Mutating a Nanobody Against a PIN-Family Toxin

The target is a bacterial protein of the PIN family, the putative toxin component of a toxin-antitoxin system. The site is a surface of helices and neighbouring loops, with both hydrophobic and charged side chains.

Target sequence: MRTLVLDTNVLVSGILSEHGPPGWIVDLVMARELATAYDSRIIAEYRDVLARTELKLSPERVNRVLFAIQDAGVLVTPLPWPVALPDADDEPFLASAKAAGAPLVTGNLRHYPTASRCGVTVLSPRQFLETLRDRPGGQRGPGAGDMR

Starting nanobody: QVQLVESGGGLVQPGGSLRLSCAASGSILRVIRMGWYRQAPGKQRELVAHITSDGYTDYADSVKGRFTISRDNAKNTVYLQMNSLKPEDTAVYYCNERSYLVGLDGSGIIEFFDSWGQGTQVTVSS

In silico complex, binder last:
């Protein structure tokens, strides 16, 4: 089971629109096919953002989403991030991705400049889904799909 | 690819009940979720209900308390029990499956599928 850190913008986009890559990722999380990594700051942000009245999400749906994230997820306690980010509120996502050894998936790569990533893989939702499709379906590895 | 076979539609009086079923082919596919959508004439297709592979359900507000989605995991079949039907429920009901194909050695995802049935008419006549 693959692990990711899910930027809030992907979570919101996936809940509001089921047809695009964010919607596929949220579906996979809800089905326990993906594990999310998070810290306490990330869960608090998810709860705060999903509760906003303009999103018009029922409390029941918000609670199910947050439960699925935590039920199959990995709570991490990351170290402080050593490099300044354009928005300091984005630090928990990179720090948790580093702590979990997992990619960070975001709808806005500009929030995470390459110089600030410190070895964390940062992907768009589409890029992340492609990693699921490519492993290990590539042209490498002895015997993978070779004779069968 | 995925073959979805729907049944159970028909004509019913207000207050009546119908049970829709949708059987999915593709024992080699990993099912993420199944559900029902409906489309009335002149309207956009809308979600009625989902059920995930682990049994979580979600319903449109307009059907909550009246409709129940369920799944037989062994048969890869989803059901929609529709009670207390109203003329507003008149629509073509479509089964949907979101799934993926795993490689022959069980590693990696080859493809994602968002599959739809042909639709079954539900008519609630006053």
């Amino acid at each position: 089971m693959r692990t990711l850190v899910l930027d809030t913008n992907v979570l919101v986009s996936g809940i509001l629109s089921e047809h695009g890559p964010p919607g596929w990722i949220v579906d996979l999380v809800m089905a326990r096919e993906l594990a999310t990594a998070y810290d306490s700051r990330i869960i608090a942000e998810y709860r705060d953002v999903l509760a906003r009245t303009e999103l018009k999400l029922s409390p029941e749906r918000v609670n199910r989403v947050l439960f699925a994230i935590q039920d199959a997820g990995v709570l991490v306690t990351p170290l402080p991030w050593p490099v300044a980010l354009p928005d300091a509120d984005d630090e928990p996502f990179l720090a948790s991705a580093k702590a979990a050894g997992a990619p960070l998936v975001t709808g806005n790569l500009r929030h995470y400049p390459t110089a600030s990533r410190c070895g964390v893989t940062v992907l768009s939702p589409r890029q992340f889904l492609e990693t699921l499709r490519d492993r290990p379906g590539g042209q490498r590895g002895p015997g993978a799909g070779d004779m069968r | 690819q995925v073959q979805l076979v729907e049944s159970g539609g028909g004509l019913v009086q207000p207050g009546g009940s119908l049970r829709l079923s949708c059987a999915a082919s593709g024992s080699i596919l990993r099912v993420i979720r199944m559900g029902w959508y409906r489309q009335a004439p002149g309207k956009q297709r809308e979600l009625v209900a989902h059920i995930t592979s682990d049994g979580y359900t979600d319903y449109a507000d307009s059907v909550k308390g009246r409709f129940t989605i369920s799944r037989d995991n062994a048969k890869n079949t989803v059901y929609l029990q529709m009670n207390s039907l109203k003329p507003e429920d008149t629509a073509v009901y479509y089964c949907n499956e979101r799934s993926y194909l795993v490689g022959l050695d069980g590693s990696g995802i080859i493809e994602f599928f968002d599959s739809w049935g042909q639709g079954t008419q539900v008519t609630v006549s006053s």

Residues are numbered sequentially along each chain, not by an antibody scheme. Nothing is measured in the laboratory: all structures and outcomes are computed predictions. Each mutant is built on, and compared with, the best design so far, called the parent. All mutations are in the binder.

Mutant 1. F112E replaces a CDR3 phenylalanine that rests against target Trp24, Leu28, Leu129 and Arg133. If tested, it should come out behind the parent. No reliable bound arrangement emerges, probably because a carboxylate is costly to bury in this largely hydrophobic patch.

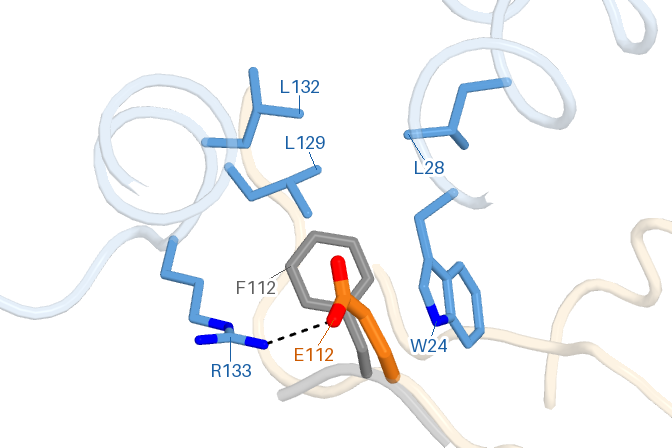
F112E with target Trp24, Leu28, Leu129, Leu132 and Arg133; close-ups show the old side chain gray, the new one orange and target residues blue. Dashes in these pictures mark polar contacts in a single prediction; a bond that most other predictions lack is treated as absent in the text.

Mutant 2. I110L alters a CDR3 residue that only grazes target Arg133. The mutation is predicted to leave binding about the same. Leucine brushes target Arg133 and Arg135, apparently too lightly for its shape to matter, and is not kept.

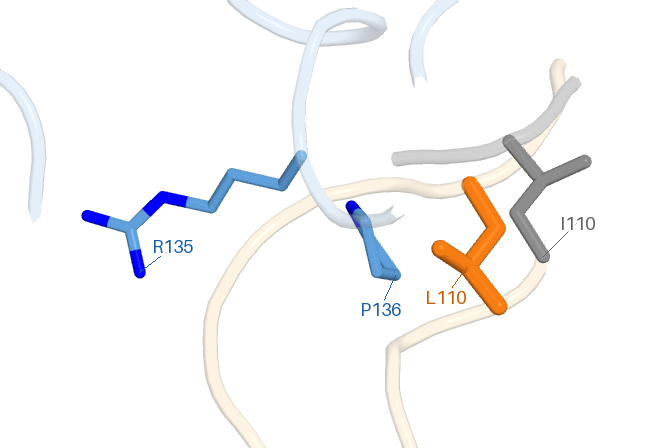
I110L beside target Arg135 and Pro136.

Mutant 3. I32L changes a CDR1 residue lying against target Trp24 and Asp27. This variant is predicted to be a stronger binder than the parent. Leucine keeps both contacts and adds target Leu28, while binder Tyr56 gains packing against target Arg61. Branching farther from the backbone probably lets it fill the hydrophobic surface better. The mutant becomes the parent.

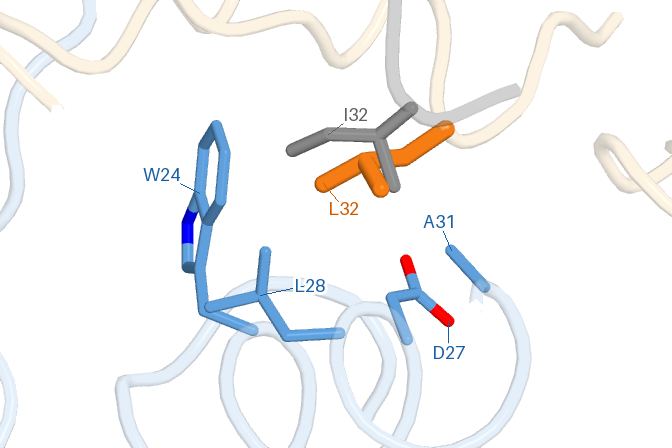
I32L with target Trp24, Asp27, Leu28 and Ala31.

Mutant 4. R33Q removes a CDR1 arginine that forms a salt bridge with target Asp27 but sits near the like charge of target Arg61. The mutant is expected to associate less readily than the parent. Glutamine hydrogen-bonds to target Glu18, and binder His50 and Arg98 gain contacts nearby, but these seem not to repay the lost ion pair.

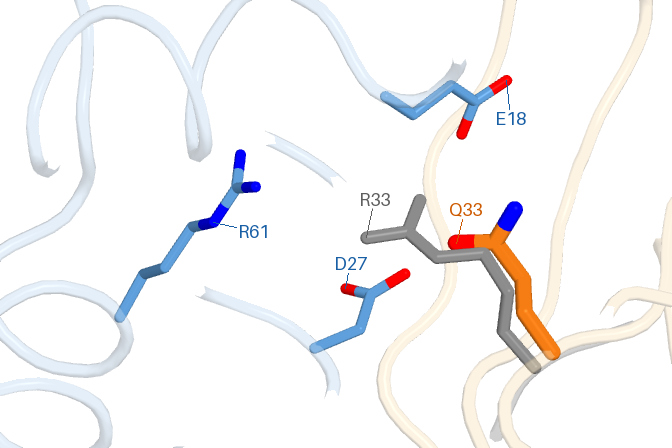
R33Q with target Glu18, Asp27 and Arg61.

Mutant 5. R33S/Y56W/Y100V/I110V changes Arg33, paired with target Asp27; CDR2 Tyr56, lying against target Glu60, Arg61 and Arg64; CDR3 Tyr100, touching target Leu28 and Glu33; and the peripheral Ile110. In a test, it should finish level with the parent, which stays. Tryptophan preserves the tyrosine's packing, whereas serine and both valines make only faint contact. Binder Ile109 gains contact with target Leu28 as Phe112 loses it. Gains may offset losses, but the Arg33 salt bridge is evidently dispensable in this combination.

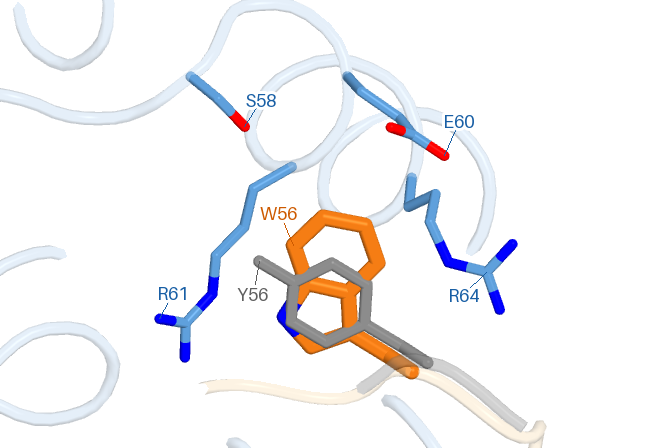
Y56W with target Ser58, Glu60, Arg61 and Arg64.

Mutant 6. S53G trims a CDR2 serine that just reaches target Ala31. Predicted binding is essentially unchanged, and the parent stands. Glycine makes no lasting contact, suggesting that the serine contributes little.

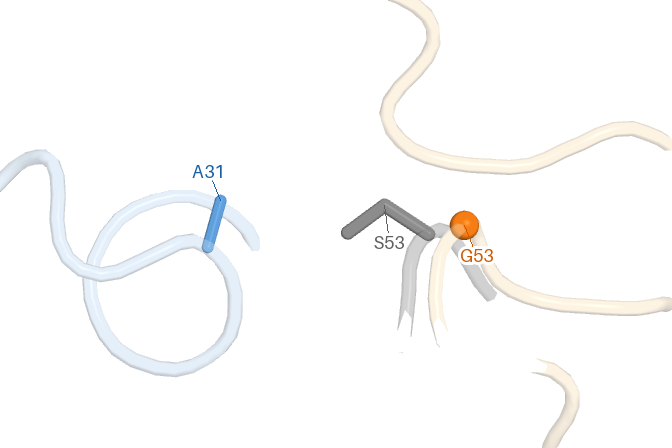
S53G beside target Ala31.

Mutant 7. S99T/Y100R/I109W/F112W rewrites CDR3. Ser99 and Ile109 touch the target lightly, Tyr100 meets target Leu28 and Glu33, and Phe112 occupies the hydrophobic patch around target Trp24. The variant is predicted to be a far weaker binder than the parent. It has no dependable docking position, so contacts cannot explain the loss or assign it to one mutation.

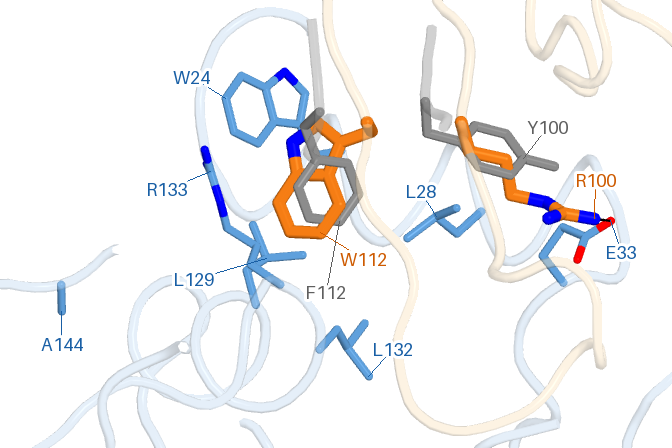
F112W/Y100R with target Trp24, Leu28, Glu33, Leu129, Leu132 and Arg133.

Mutant 8. Y100R alone replaces the tyrosine that packs against target Leu28 and Glu33 and hydrogen-bonds to the latter. It is expected to associate far less readily than the parent. Arginine forms a salt bridge with target Glu33 but leaves Leu28, and binder Leu32 loses its packing on target Asp27. An ion pair seems a poor substitute for a nonpolar surface here, and this mutation could account for much of the previous result.

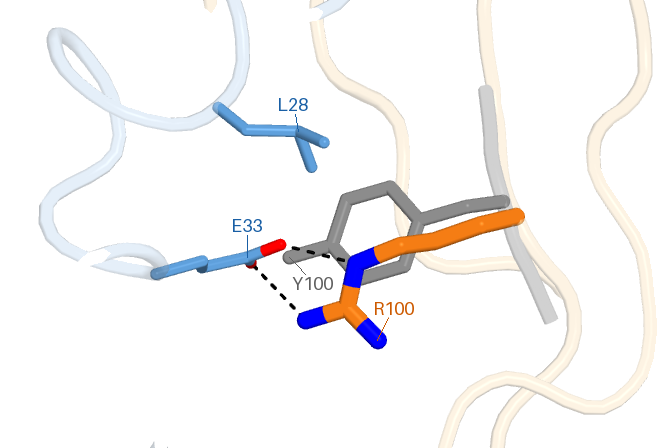
Y100R with target Leu28 and Glu33.

Mutant 9. Y100F removes only the hydroxyl that bonds to target Glu33. If tested, it should come out even with the parent. The ring still lies against target Leu28 and Glu33, implying that the hydrogen bond adds little. Tyrosine is retained.

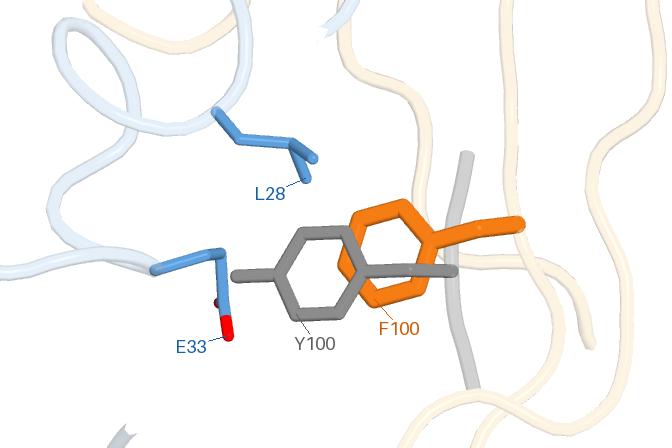
Y100F with target Leu28 and Glu33.

Mutant 10. Y56I replaces the CDR2 ring spanning target Glu60, Arg61 and Arg64. The mutation is predicted to weaken binding. Isoleucine reaches only Arg64, and the salt bridge from binder Asp54 to that arginine disappears. A broad ring probably covers these long side chains better than a short, branched group.

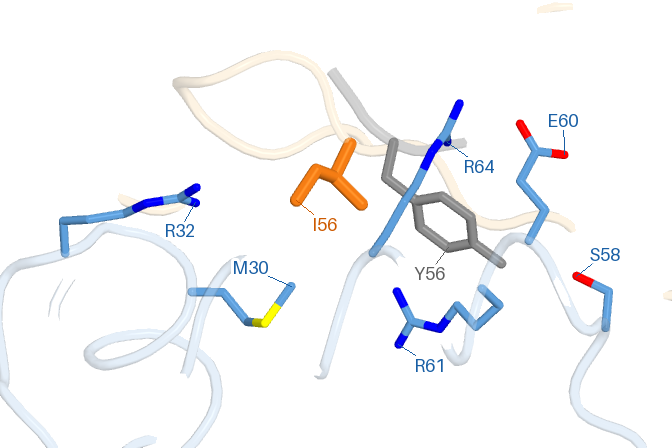
Y56I with target Ser58, Glu60, Arg61 and Arg64.

Mutant 11. S53P changes the CDR2 serine that skims target Ala31. This variant is predicted to be a stronger binder than the parent. Proline nestles against target Asp27, Met30 and Ala31. Binder Asp54 gains contact with target Met30 and a salt bridge to Arg61, and binder Tyr56 hydrogen-bonds to target Ser58. The ring likely adds nonpolar surface while steadying the loop. The mutant becomes the parent.

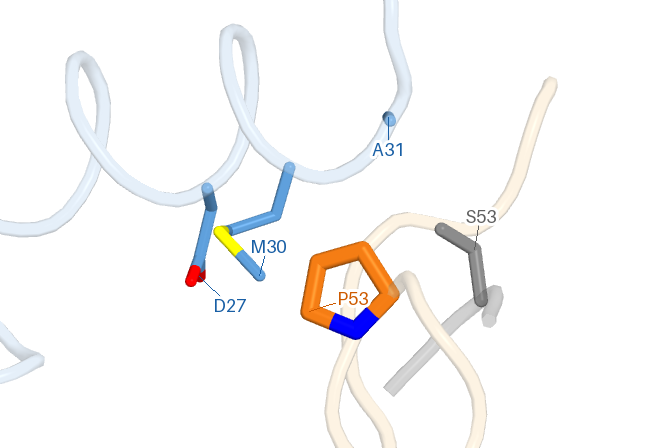
S53P with target Asp27, Met30 and Ala31.

Mutant 12. G103S adds a side chain at a CDR3 position with no persistent target contact. The mutant is expected to associate about as readily as the parent. Serine merely brushes target Asp134, probably too little to matter, and is not kept.

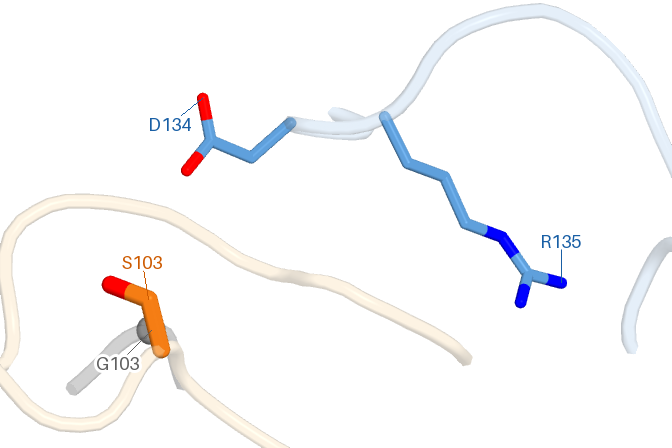
G103S near target Asp134 and Arg135.

Mutant 13. R98F/Y100M/F113W/D114G alters CDR3 again. Arg98 bonds to the backbone of target Glu18, pairs with Asp27 and lies against His19 and Trp24. Tyr100 meets target Leu28 and Glu33, while Asp114 and, faintly, Phe113 touch target Trp24. If tested, the mutant should fall far behind the parent. No trustworthy complex is obtained. Losing the many interactions of Arg98 is a plausible cause, but that mutation is not isolated.

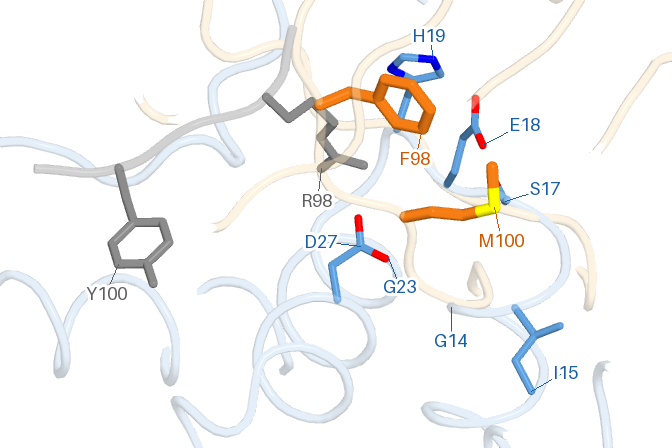
R98F/Y100M laid onto the parent's pose, with target Ser17, Glu18, His19, Gly23 and Asp27.

Mutant 14. I110L is tried on the current parent, where isoleucine still only grazes target Arg133. It is predicted to make no real difference to binding, and the parent stays. Leucine remains peripheral. Binder Arg98 loses its salt bridge to target Asp27, apparently at little cost.

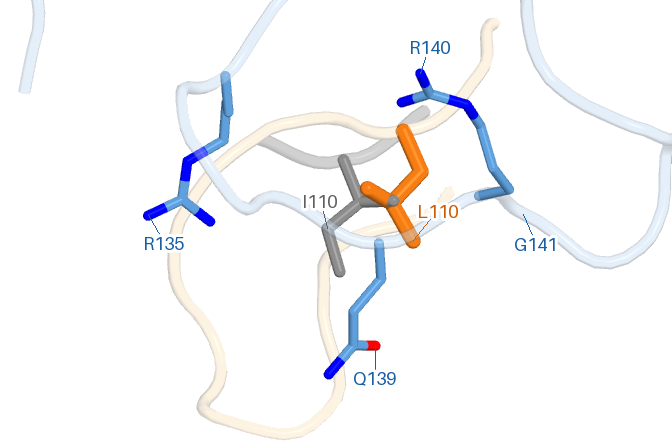
I110L near target Arg135, Gln139, Arg140 and Gly141.

Mutant 15. F113Y adds a hydroxyl to a CDR3 ring at the edge of target Trp24. The variant is predicted to bind much as the parent does. Tyrosine adds only glancing contacts with target Gly143 and Ala144, presumably too slight to help, and is not kept.

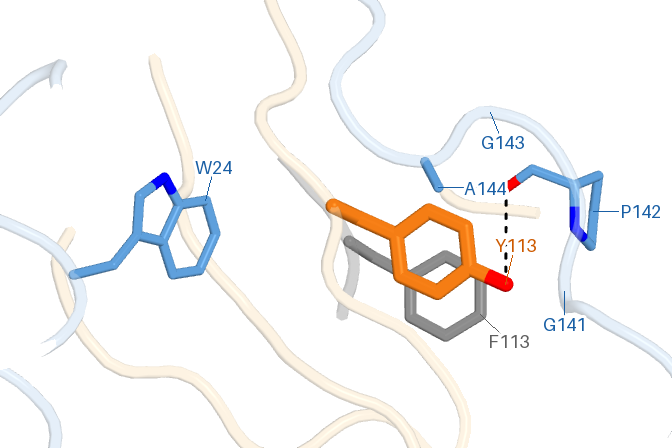
F113Y with target Trp24, Gly141, Pro142, Gly143 and Ala144.

Mutant 16. Y56Q replaces the tyrosine that now hydrogen-bonds to target Ser58 as well as covering Glu60, Arg61 and Arg64. The mutant is expected to associate far less readily than the parent. Glutamine scarcely reaches target Arg64, the binder shifts, and its Pro53 loses contact with target Asp27 and Met30. Together with the isoleucine and tryptophan mutants, this suggests that an aromatic ring holds CDR2 in place.

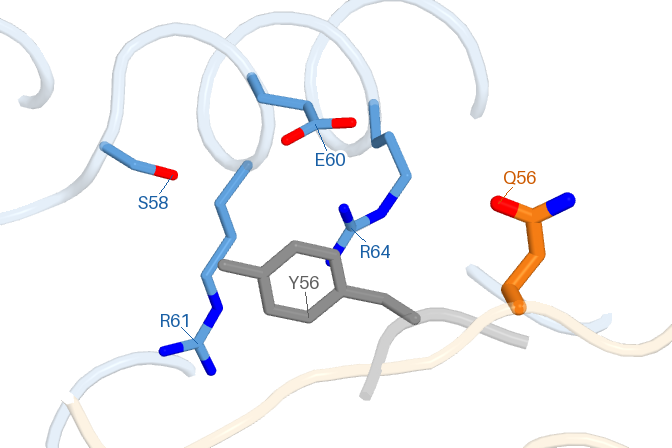
Y56Q with target Ser58, Glu60, Arg61 and Arg64.

Mutant 17. G103S/I109G/I110L/F113Y combines mutations in CDR3. Ile109 lies against target Leu28, Ile110 and Phe113 graze target Arg133 and Trp24 respectively, and Gly103 has no steady partner. If tested, it should come out ahead of the parent. Leu110 now packs against target Leu132 and makes a backbone-to-backbone hydrogen bond with it, while the other new residues make little or no contact. Salt bridges from binder Arg98 to target Asp27 and binder Glu111 to target Arg133 are lost. G103S, I110L and F113Y were each neutral alone, so Gly109 may free the loop to settle differently, although I109G is never tested by itself. All four are kept.

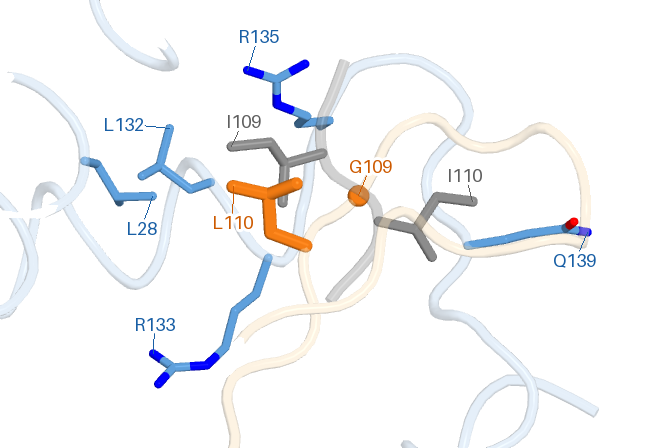
I109G/I110L with target Leu28, Leu132, Arg133, Arg135 and Gln139.

The best design overall is I32L/S53P/G103S/I109G/I110L/F113Y. It is predicted to bind far better than the starting nanobody, with a confidently modelled interface.

Final sequence: QVQLVESGGGLVQPGGSLRLSCAASGSILRVLRMGWYRQAPGKQRELVAHITPDGYTDYADSVKGRFTISRDNAKNTVYLQMNSLKPEDTAVYYCNERSYLVSLDGSGGLEFYDSWGQGTQVTVSS

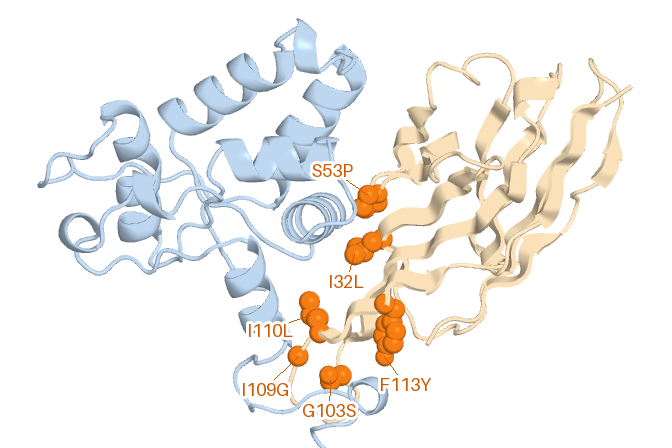
The final complex, with target pale blue, binder pale orange and side chains that differ from the start as orange spheres.

The predictions favor a binder that covers the target's hydrophobic surface around Trp24, Leu28, Leu129 and Leu132. Phenylalanine at binder position 112 and leucine at 32 suit this, as does tyrosine or phenylalanine at 100. In CDR2, they favor proline at 53 against target Met30 and Ala31, and an aromatic ring at 56 across target Glu60, Arg61 and Arg64. Gly109 with Leu110, in the combination tried, accompanies backbone pairing with target Leu132.

Binder Arg33, paired with target Asp27, and Arg98, beside target Glu18, His19 and Trp24, are prudent to keep, though the evidence for them is less clear-cut. Positions 103 and 113 tolerate conservative changes. The predictions argue against glutamate at 112, arginine at 100, isoleucine or glutamine at 56, and glutamine at 33. On this surface, close packing generally appears to be worth more than an added salt bridge.